The target was the 4-vinyl reductase 4VR domain-containing protein from Burkholderiaceae.

Target sequence: MTTVAATLDAPLAQRLVFDTQRGEVRDHDRRYLLMRPDVLMGTLRLLDDEMRACVLAAFAESAAVHGQRSILAYAAGLGPDAGDALLDLIRRTSPALGWGCWEIERRGDALALAVTNSPFAAGYGPAIQPVCAPIAGIFRTIAEAVLAGPVQAEETTCAAVGGHATCRFVARPVPKECHHD

Starting minibinder sequence: SYEDALKFYLNILKFIRFKGQLSEEGARLIKEARRALRSGSEEAYKRVIEEVKAYLRRFVEEMEKNQ

Structure prediction before any mutation:
């Protein structure tokens, strides 16, 4: 998932261009694809437990790595209300991309995220472990930027596990074991 | 406020630093941001904010070239 540089005013759904001659969906230089959540998450359901955990971890890491560029691009374009403007942009962007409705709030030195209608939980179906790894990855990077340091993020409640209504995540600062400046 | 924005941009530079990706120019901007915050000058806030934004644009462009 990549974001658009500079403008915060136009809804993403209105910016998306469906180029049927090239078979591409784009918001300027950012290419997207549409994929059914059950096709995507069903792939993970076909794996044994060890492989699935490995793939979920890689999925989260990929989302975190590629989310970094988007956060920096948005920061480069934001005005004097940076910080809160970034979180508001994310709240507007996630439902436009079909990633559910996100609510992020600060809790002391941590951040909390609640996601309603996660496509990853819905697409996976009943699970024994949380499955919304791409959300956890992007949330980790958002939290690193907001908290100005390394964080550990995890999905503490998943709609796919036990019939919960929402997926919940917490990102907390990592204890100081690295004091290299 | 410009003070809040500058604090946010300082956090972004620190974020880049903990990833091991901050250049000497970025480190100078951390120092300039701290100096501006101590000064209390809105004009200093605005100037450093623009310098940090320019740095971030170049940083993002370099990331895109290496992809």
């Amino acid at each position: 998932m990549t974001t658009v540089a500079a403008t915060l005013d136009a809804p993403l759904a209105q910016r998306l261009v469906f180029d049927t001659q090239r078979g591409e969906v784009r918001d300027h230089d950012r290419r997207y694809l549409l994929m059914r959540p059950d096709v995507l998450m069903g792939t993970l359901r076909l794996l044994d437990d060890e492989m699935r955990a490995c793939v979920l971890a890689a999925f989260a890491e990929s989302a975190a790595v590629h989310g970094q560029r988007s956060i920096l691009a948005y920061a480069a374009g934001l005005g004097p209300d940076a910080g809160d403007a970034l979180l508001d942009l994310i709240r507007r962007t996630s439902p436009a991309l079909g990633w559910g409705c996100w609510e992020i709030e600060r809790r002391g030195d941590a951040l909390a995220l609640a996601v309603t209608n996660s496509p990853f939980a819905a697409g996976y179906g009943p699970a024994i472990q949380p499955v919304c790894a791409p959300i956890a990855g992007i949330f980790r990077t958002i939290a690193e930027a907001v908290l100005a340091g390394p964080v550990q993020a995890e999905e503490t409640t998943c709609a796919a596990v036990g019939g919960h209504a929402t997926c919940r995540f917490v990102a907390r600062p990592v204890p100081k074991e690295c004091h290299h400046d | 406020s410009y003070e809040d924005a500058l604090k946010f941009y300082l956090n972004i530079l620190k974020f880049i630093r903990f990833k091991g990706q901050l250049s000497e120019e970025g480190a100078r901007l951390i120092k300039e941001a701290r100096r501006a915050l101590r000064s209390g000058s809105e004009e200093a806030y605005k100037r450093v904010i623009e310098e940090v934004k320019a740095y971030l644009r170049r940083f993002v462009e370099e990331m895109e070239k290496n992809q």

Nothing was measured experimentally; all structures and binding effects were computational predictions.

The first mutant, p.Leu56Ile, came out level with the starting sequence in the prediction. In the binder's third helix, Leu56 had rested against target Ala75 and Ala76, whereas isoleucine touched Leu72 and Ala76. One hydrophobic contact replaced another, and the parent sequence stayed unchanged.

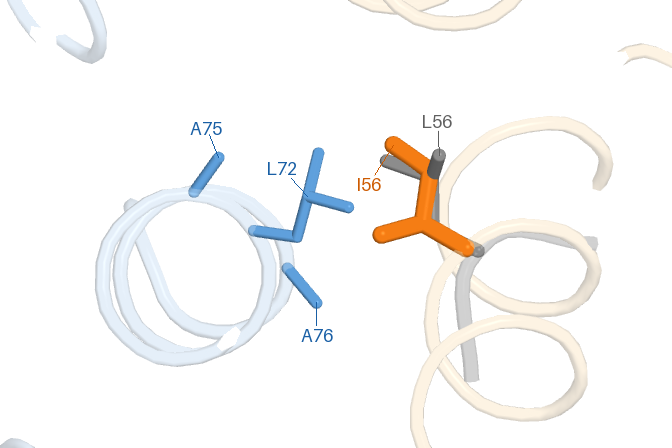
Binder p.Leu56Ile beside target Leu72, Ala75 and Ala76, with the old side chain gray, the new one orange and target residues blue. Here and below, any dashes link polar atoms that lie close in one sampled model; some don't hold up in repeat predictions, and the text doesn't count them.

The replacement p.Phe18Leu, in the first helix, was predicted to leave binding about the same and was not kept. Leucine covered target Glu144, Gly149 and Pro150 just as phenylalanine had, and binder Met63 picked up target Leu72. The aromatic ring appeared dispensable.

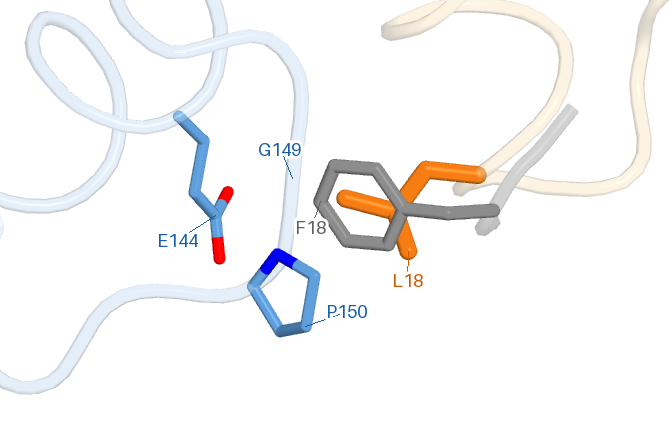
Binder p.Phe18Leu with target Glu144, Gly149 and Pro150.

The mutant p.Phe18Leu/p.Leu56Lys/p.Met63Tyr came out far behind in the prediction, and none of the three residues could be placed reliably. Since Leu18 alone had been tolerated, suspicion fell on the charged lysine facing target Ala75 and Ala76, or on the bulky tyrosine where methionine had met target Arg69. Their effects were not separated.

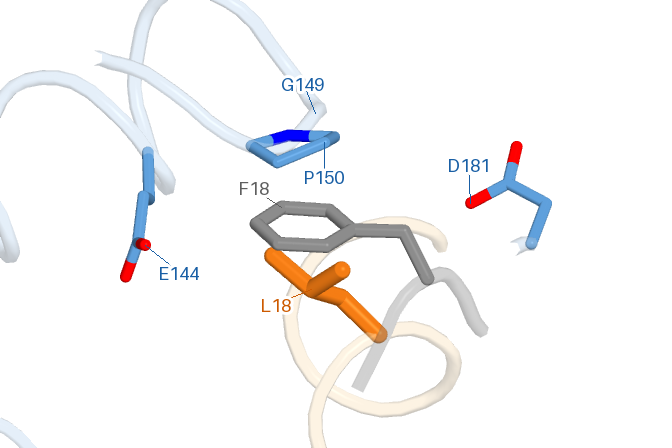
The binder's p.Phe18Leu replacement with target Glu144, Gly149, Pro150 and Asp181.

With p.Phe18Asn, predicted binding was essentially unchanged, and the parent sequence stood. The small, polar asparagine only grazed target Ala148, Gly149 and Pro150, suggesting that close packing at this position contributed little.

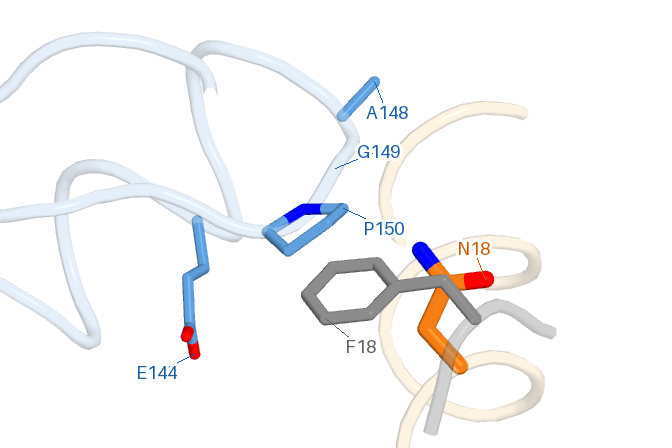
Binder p.Phe18Asn near target Glu144, Ala148, Gly149 and Pro150.

The combination p.Phe15His/p.Phe18Trp/p.Lys53Trp was predicted to impair binding. Binder Phe15 had nestled among target Gln68, Leu72, Glu144 and Ala145, and binder Lys53 had hydrogen-bonded to the backbone of target Leu78. A more polar ring and two large indoles could have disturbed the fit, but the mutant's placement was too uncertain to say how.

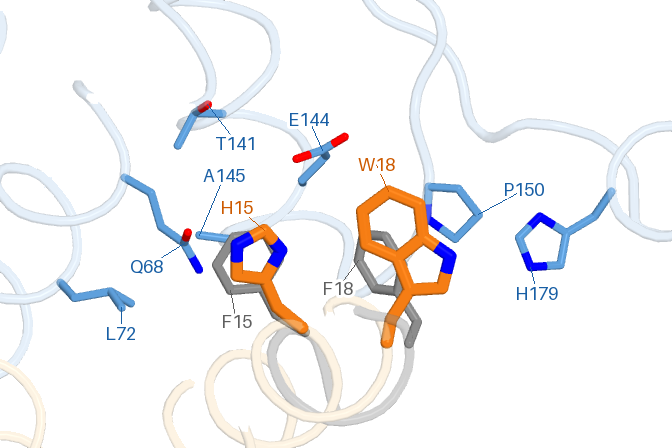
Binder p.Phe15His/p.Phe18Trp among target Gln68, Leu72, Thr141, Glu144, Ala145 and Pro150.

Next, p.Asn11Trp fell far behind the parent sequence in the prediction. Asn11, in the binder's first helix, had lain against target Ala148, while tryptophan had no dependable position. There may have been too little room for an indole beside this target loop.

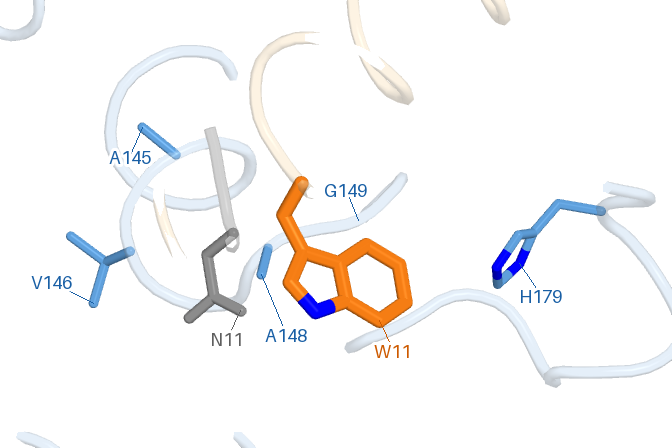
Binder p.Asn11Trp with target Ala145, Val146, Ala148 and Gly149.

The mutant p.Phe18Leu/p.Val60Ile/p.Glu64Asp was predicted to improve binding and became the parent sequence. Binder Leu18 kept the contacts of phenylalanine, and Ile60 laid a slightly larger hydrophobic group on target Leu72 and Ala73. Further along the third helix, Glu64 had lacked a steady partner, but the shorter Asp64 formed a salt bridge with target Arg69, despite the like charge of target Asp29 nearby. Binder Phe15 also reached target Thr141. Leu18 alone had been neutral, so the third-helix replacements were likelier contributors, though neither was isolated.

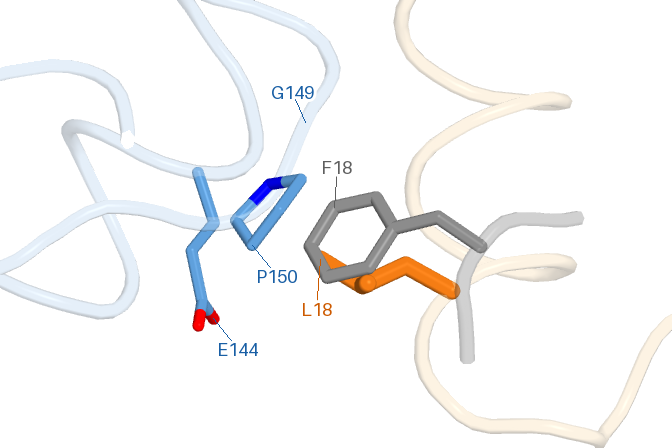
The binder's p.Phe18Leu replacement against target Glu144, Gly149 and Pro150.

On this background, p.Phe15Leu was predicted to impair binding severely. The phenyl ring had spanned target Gln68, Leu72, Thr141, Glu144 and Ala145; leucine retained only Glu144, and binder Ile12 lost target Ala75. Bridging these two helical stretches of the target apparently took the reach of a broad ring as well as hydrophobicity.

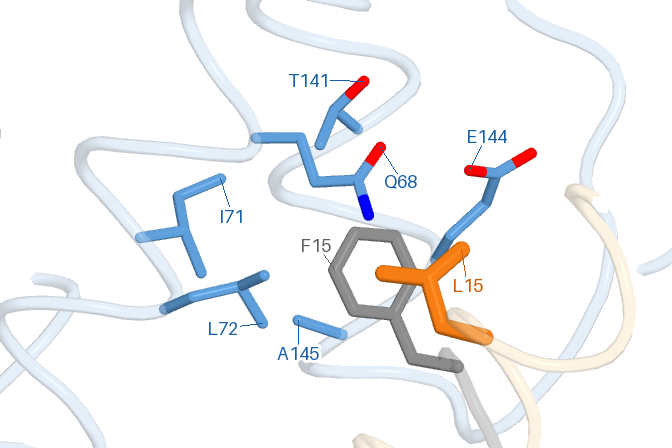
Binder p.Phe15Leu amid target Gln68, Ile71, Leu72, Thr141, Glu144 and Ala145.

The replacement p.Asn11Ile came out far behind in the prediction, with no trustworthy bound arrangement. In the parent sequence, Asn11 touched target Ala148 and hydrogen-bonded to the backbone of target Val146. An isoleucine side chain could not make that bond. Together with the tryptophan result, this pointed to a need for a compact polar group.

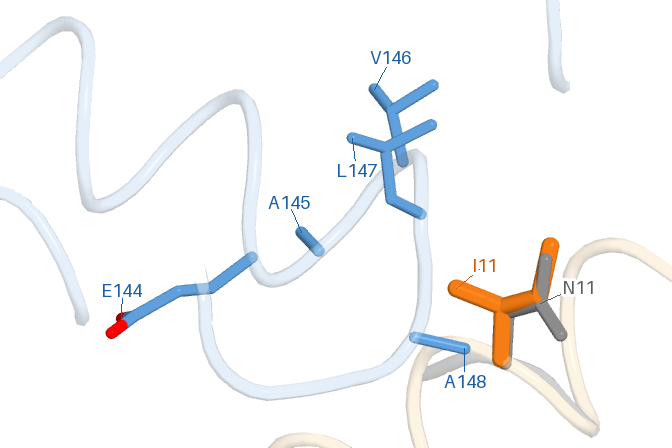
Binder p.Asn11Ile, overlaid on the parent's pose, with target Glu144, Ala145, Val146, Leu147 and Ala148.

For p.Tyr9Phe, the prediction was a near tie, and tyrosine was retained. Removing the hydroxyl from this first-helix residue removed hydrogen bonds to the backbone of target Ala75 and Leu78. The ring still lay on Ala75, although binder Leu56 no longer did. Those bonds seemed to bring little net benefit, perhaps because the hydroxyl had to give up water to form them.

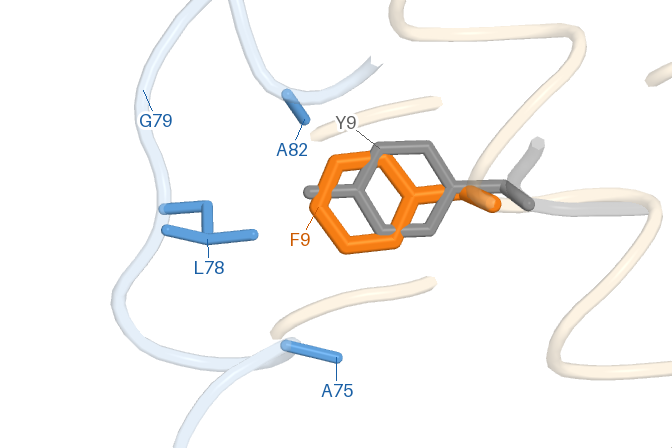
Binder p.Tyr9Phe beside target Ala75, Leu78, Gly79 and Ala82.

The mutant p.Leu56Phe was predicted to impair binding. Phenylalanine met target Ala75 and Ala76 as leucine had, but binder Phe8 lost its contact with Ala75. The larger ring may have kept neighboring side chains from settling onto the alanines.

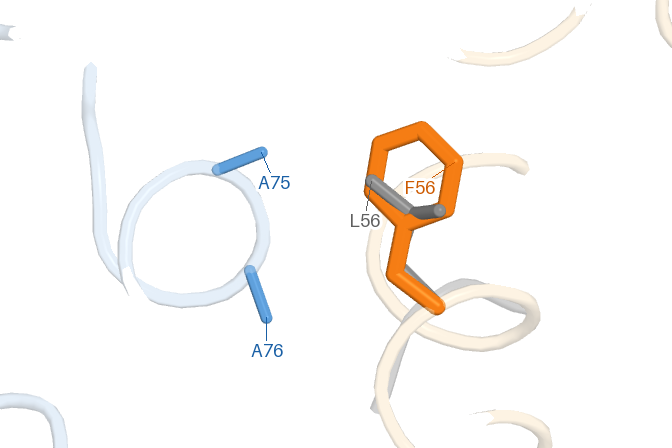
Binder p.Leu56Phe with target Ala75 and Ala76.

A turn along the third helix, p.Phe59Val came out ahead in the prediction and was carried forward. Phe59 had leaned on target Leu72, which valine scarcely reached, while binder Lys19 gained a contact with target Gln68. The reduced local contact did not explain the gain, though removing bulk might have let the helices sit more comfortably.

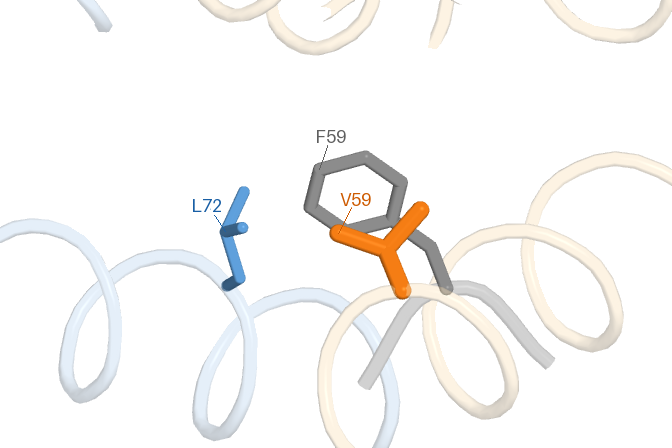
Binder p.Phe59Val next to target Leu72.

Repeated with Val59 in place, p.Leu56Phe was predicted to impair binding greatly. The ring again touched target Ala75 and Ala76, and the changes lay elsewhere. Binder Tyr9 lost target Ala82, and binder Phe15 lost target Leu72. Binder Asn11 gained a hydrogen bond to the backbone of target Val146, and binder Lys19 no longer sat near the like charge of target Arg140, but these did not compensate. Bulk at position 56 again seemed to unsettle the first helix.

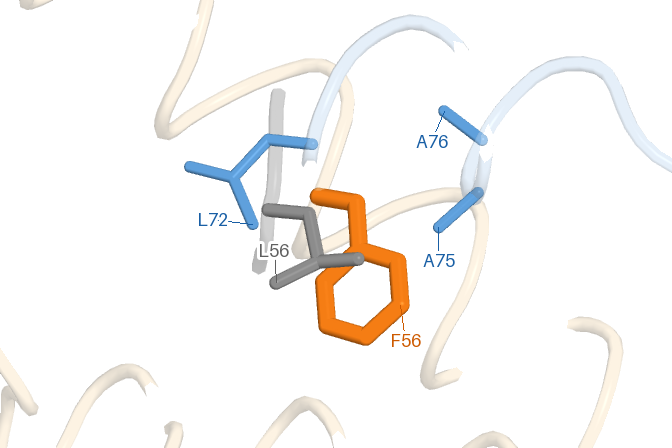
Binder p.Leu56Phe with target Leu72, Ala75 and Ala76.

The prediction put p.Ile12Thr far behind the parent sequence. Ile12, in the first helix, had pressed against target Ala75, whereas threonine merely brushed Leu72 and Ala75. A new backbone hydrogen bond from binder Ser1 to target Asp81 did not offset this. The smaller side chain probably left a gap and brought a hydroxyl into nonpolar surroundings.

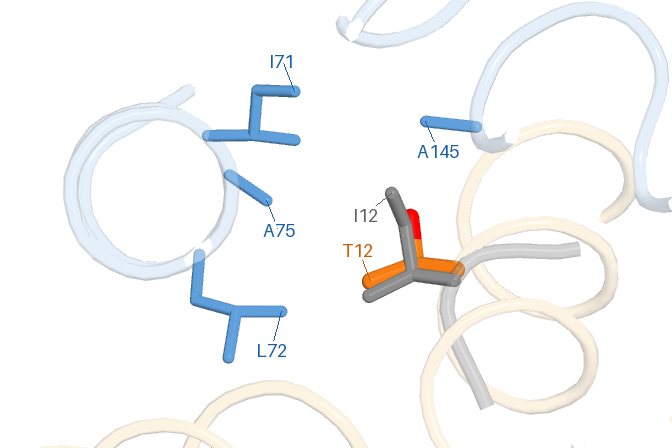
Binder p.Ile12Thr near target Ile71, Leu72, Ala75 and Ala145.

Tried on the current parent sequence, p.Leu56Ile was predicted to improve binding and was adopted. As before, it exchanged target Ala75 for Leu72 while keeping Ala76. The same exchange had been neutral at the start, so its value apparently depended on the intervening replacements. Possibly Val59 had left space at target Leu72 that isoleucine could use.

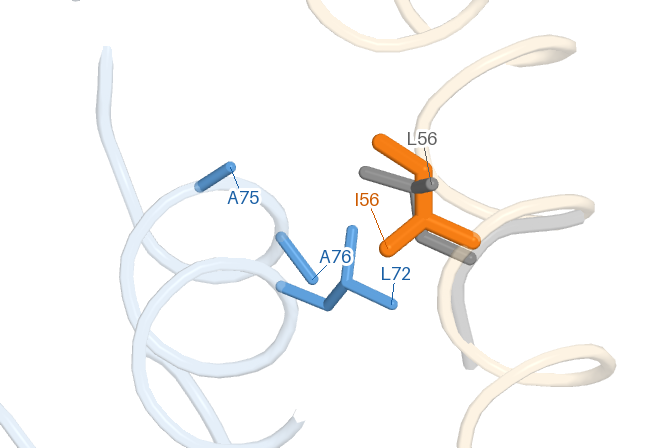
Binder p.Leu56Ile against target Leu72, Ala75 and Ala76.

The conservative p.Lys65Arg made no appreciable difference to predicted binding and was set aside. Near the end of the third helix, neither positively charged side chain engaged the target steadily.

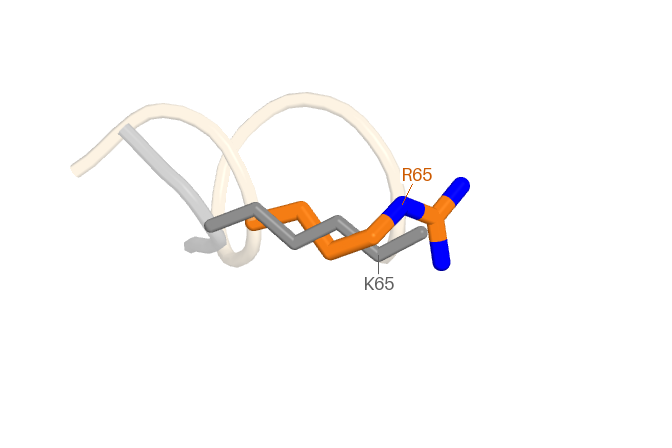
Binder p.Lys65Arg, with no target residue close enough to be drawn.

The mutant p.Leu18Trp came out far behind in the prediction. Tryptophan kept target Glu144 and Pro150 but lost Gly149. Because asparagine had been tolerated here with hardly any contact, the size of the indole was a likelier cause than the missing contact.

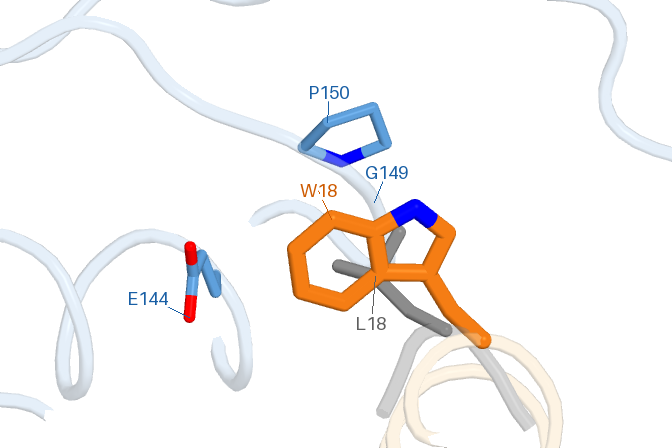
Binder p.Leu18Trp beside target Glu144, Gly149 and Pro150.

The combination p.Ser1Leu/p.Ile60Arg/p.Met63Tyr was predicted to impair binding sharply. Binder Ser1 had skimmed target Pro80 and Asp81, and leucine skimmed only Pro80. Binder Tyr63 kept methionine's contacts with target Gln68 and Arg69, and binder Phe15 gained target Ile71. Binder Arg60 lost target Arg69 and placed a charged side chain on nonpolar Leu72 and Ala73. That mismatch was a plausible cause, but it was not isolated, and Tyr63 had also featured in an earlier large setback.

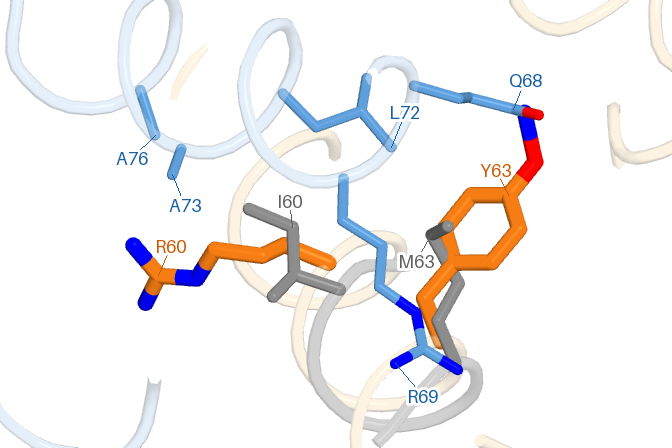
Binder p.Ile60Arg/p.Met63Tyr with target Gln68, Arg69, Leu72, Ala73 and Ala76.

The best design overall carried p.Phe18Leu/p.Leu56Ile/p.Phe59Val/p.Val60Ile/p.Glu64Asp. It came out far ahead of the start in the prediction, with a confidently modelled interface.

Final sequence: SYEDALKFYLNILKFIRLKGQLSEEGARLIKEARRALRSGSEEAYKRVIEEVKAYIRRVIEEMDKNQ

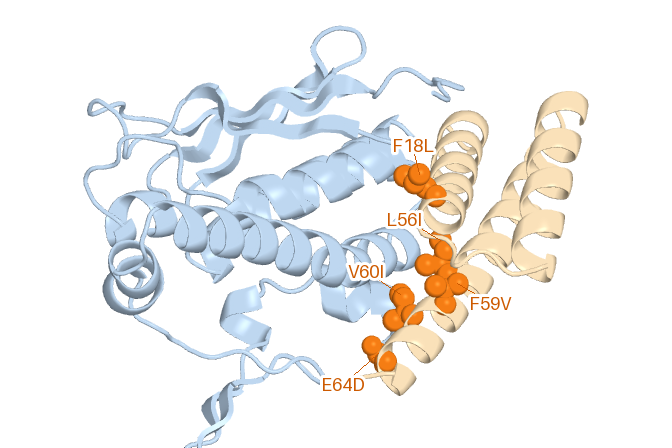
The whole final complex, with the target pale blue, the binder pale orange and side chains differing from the start as orange spheres.

The predictions favored a binder whose first and third helices covered the nonpolar target surface around Leu72, Ala75 and Ala76. In the first helix, they preferred an aromatic Phe15, a hydrophobic Ile12 and a small, polar Asn11. Binder Phe8 packed broadly and Lys19 formed a salt bridge with target Glu144, though neither was varied. Position 9 accepted tyrosine or phenylalanine, and position 18 accepted phenylalanine, leucine or asparagine.

In the third helix, the predictions favored medium-sized branched residues, with Ile56 alongside Val59, and favored Ile60 and Asp64 as part of a combination that reached target Arg69. They disfavored tryptophan at 11 or 18, isoleucine at 11, phenylalanine at 56 and the smaller side chains tried at 12 and 15. Positive charge at 56 or 60 also looked worth avoiding, although that evidence came only from combined replacements.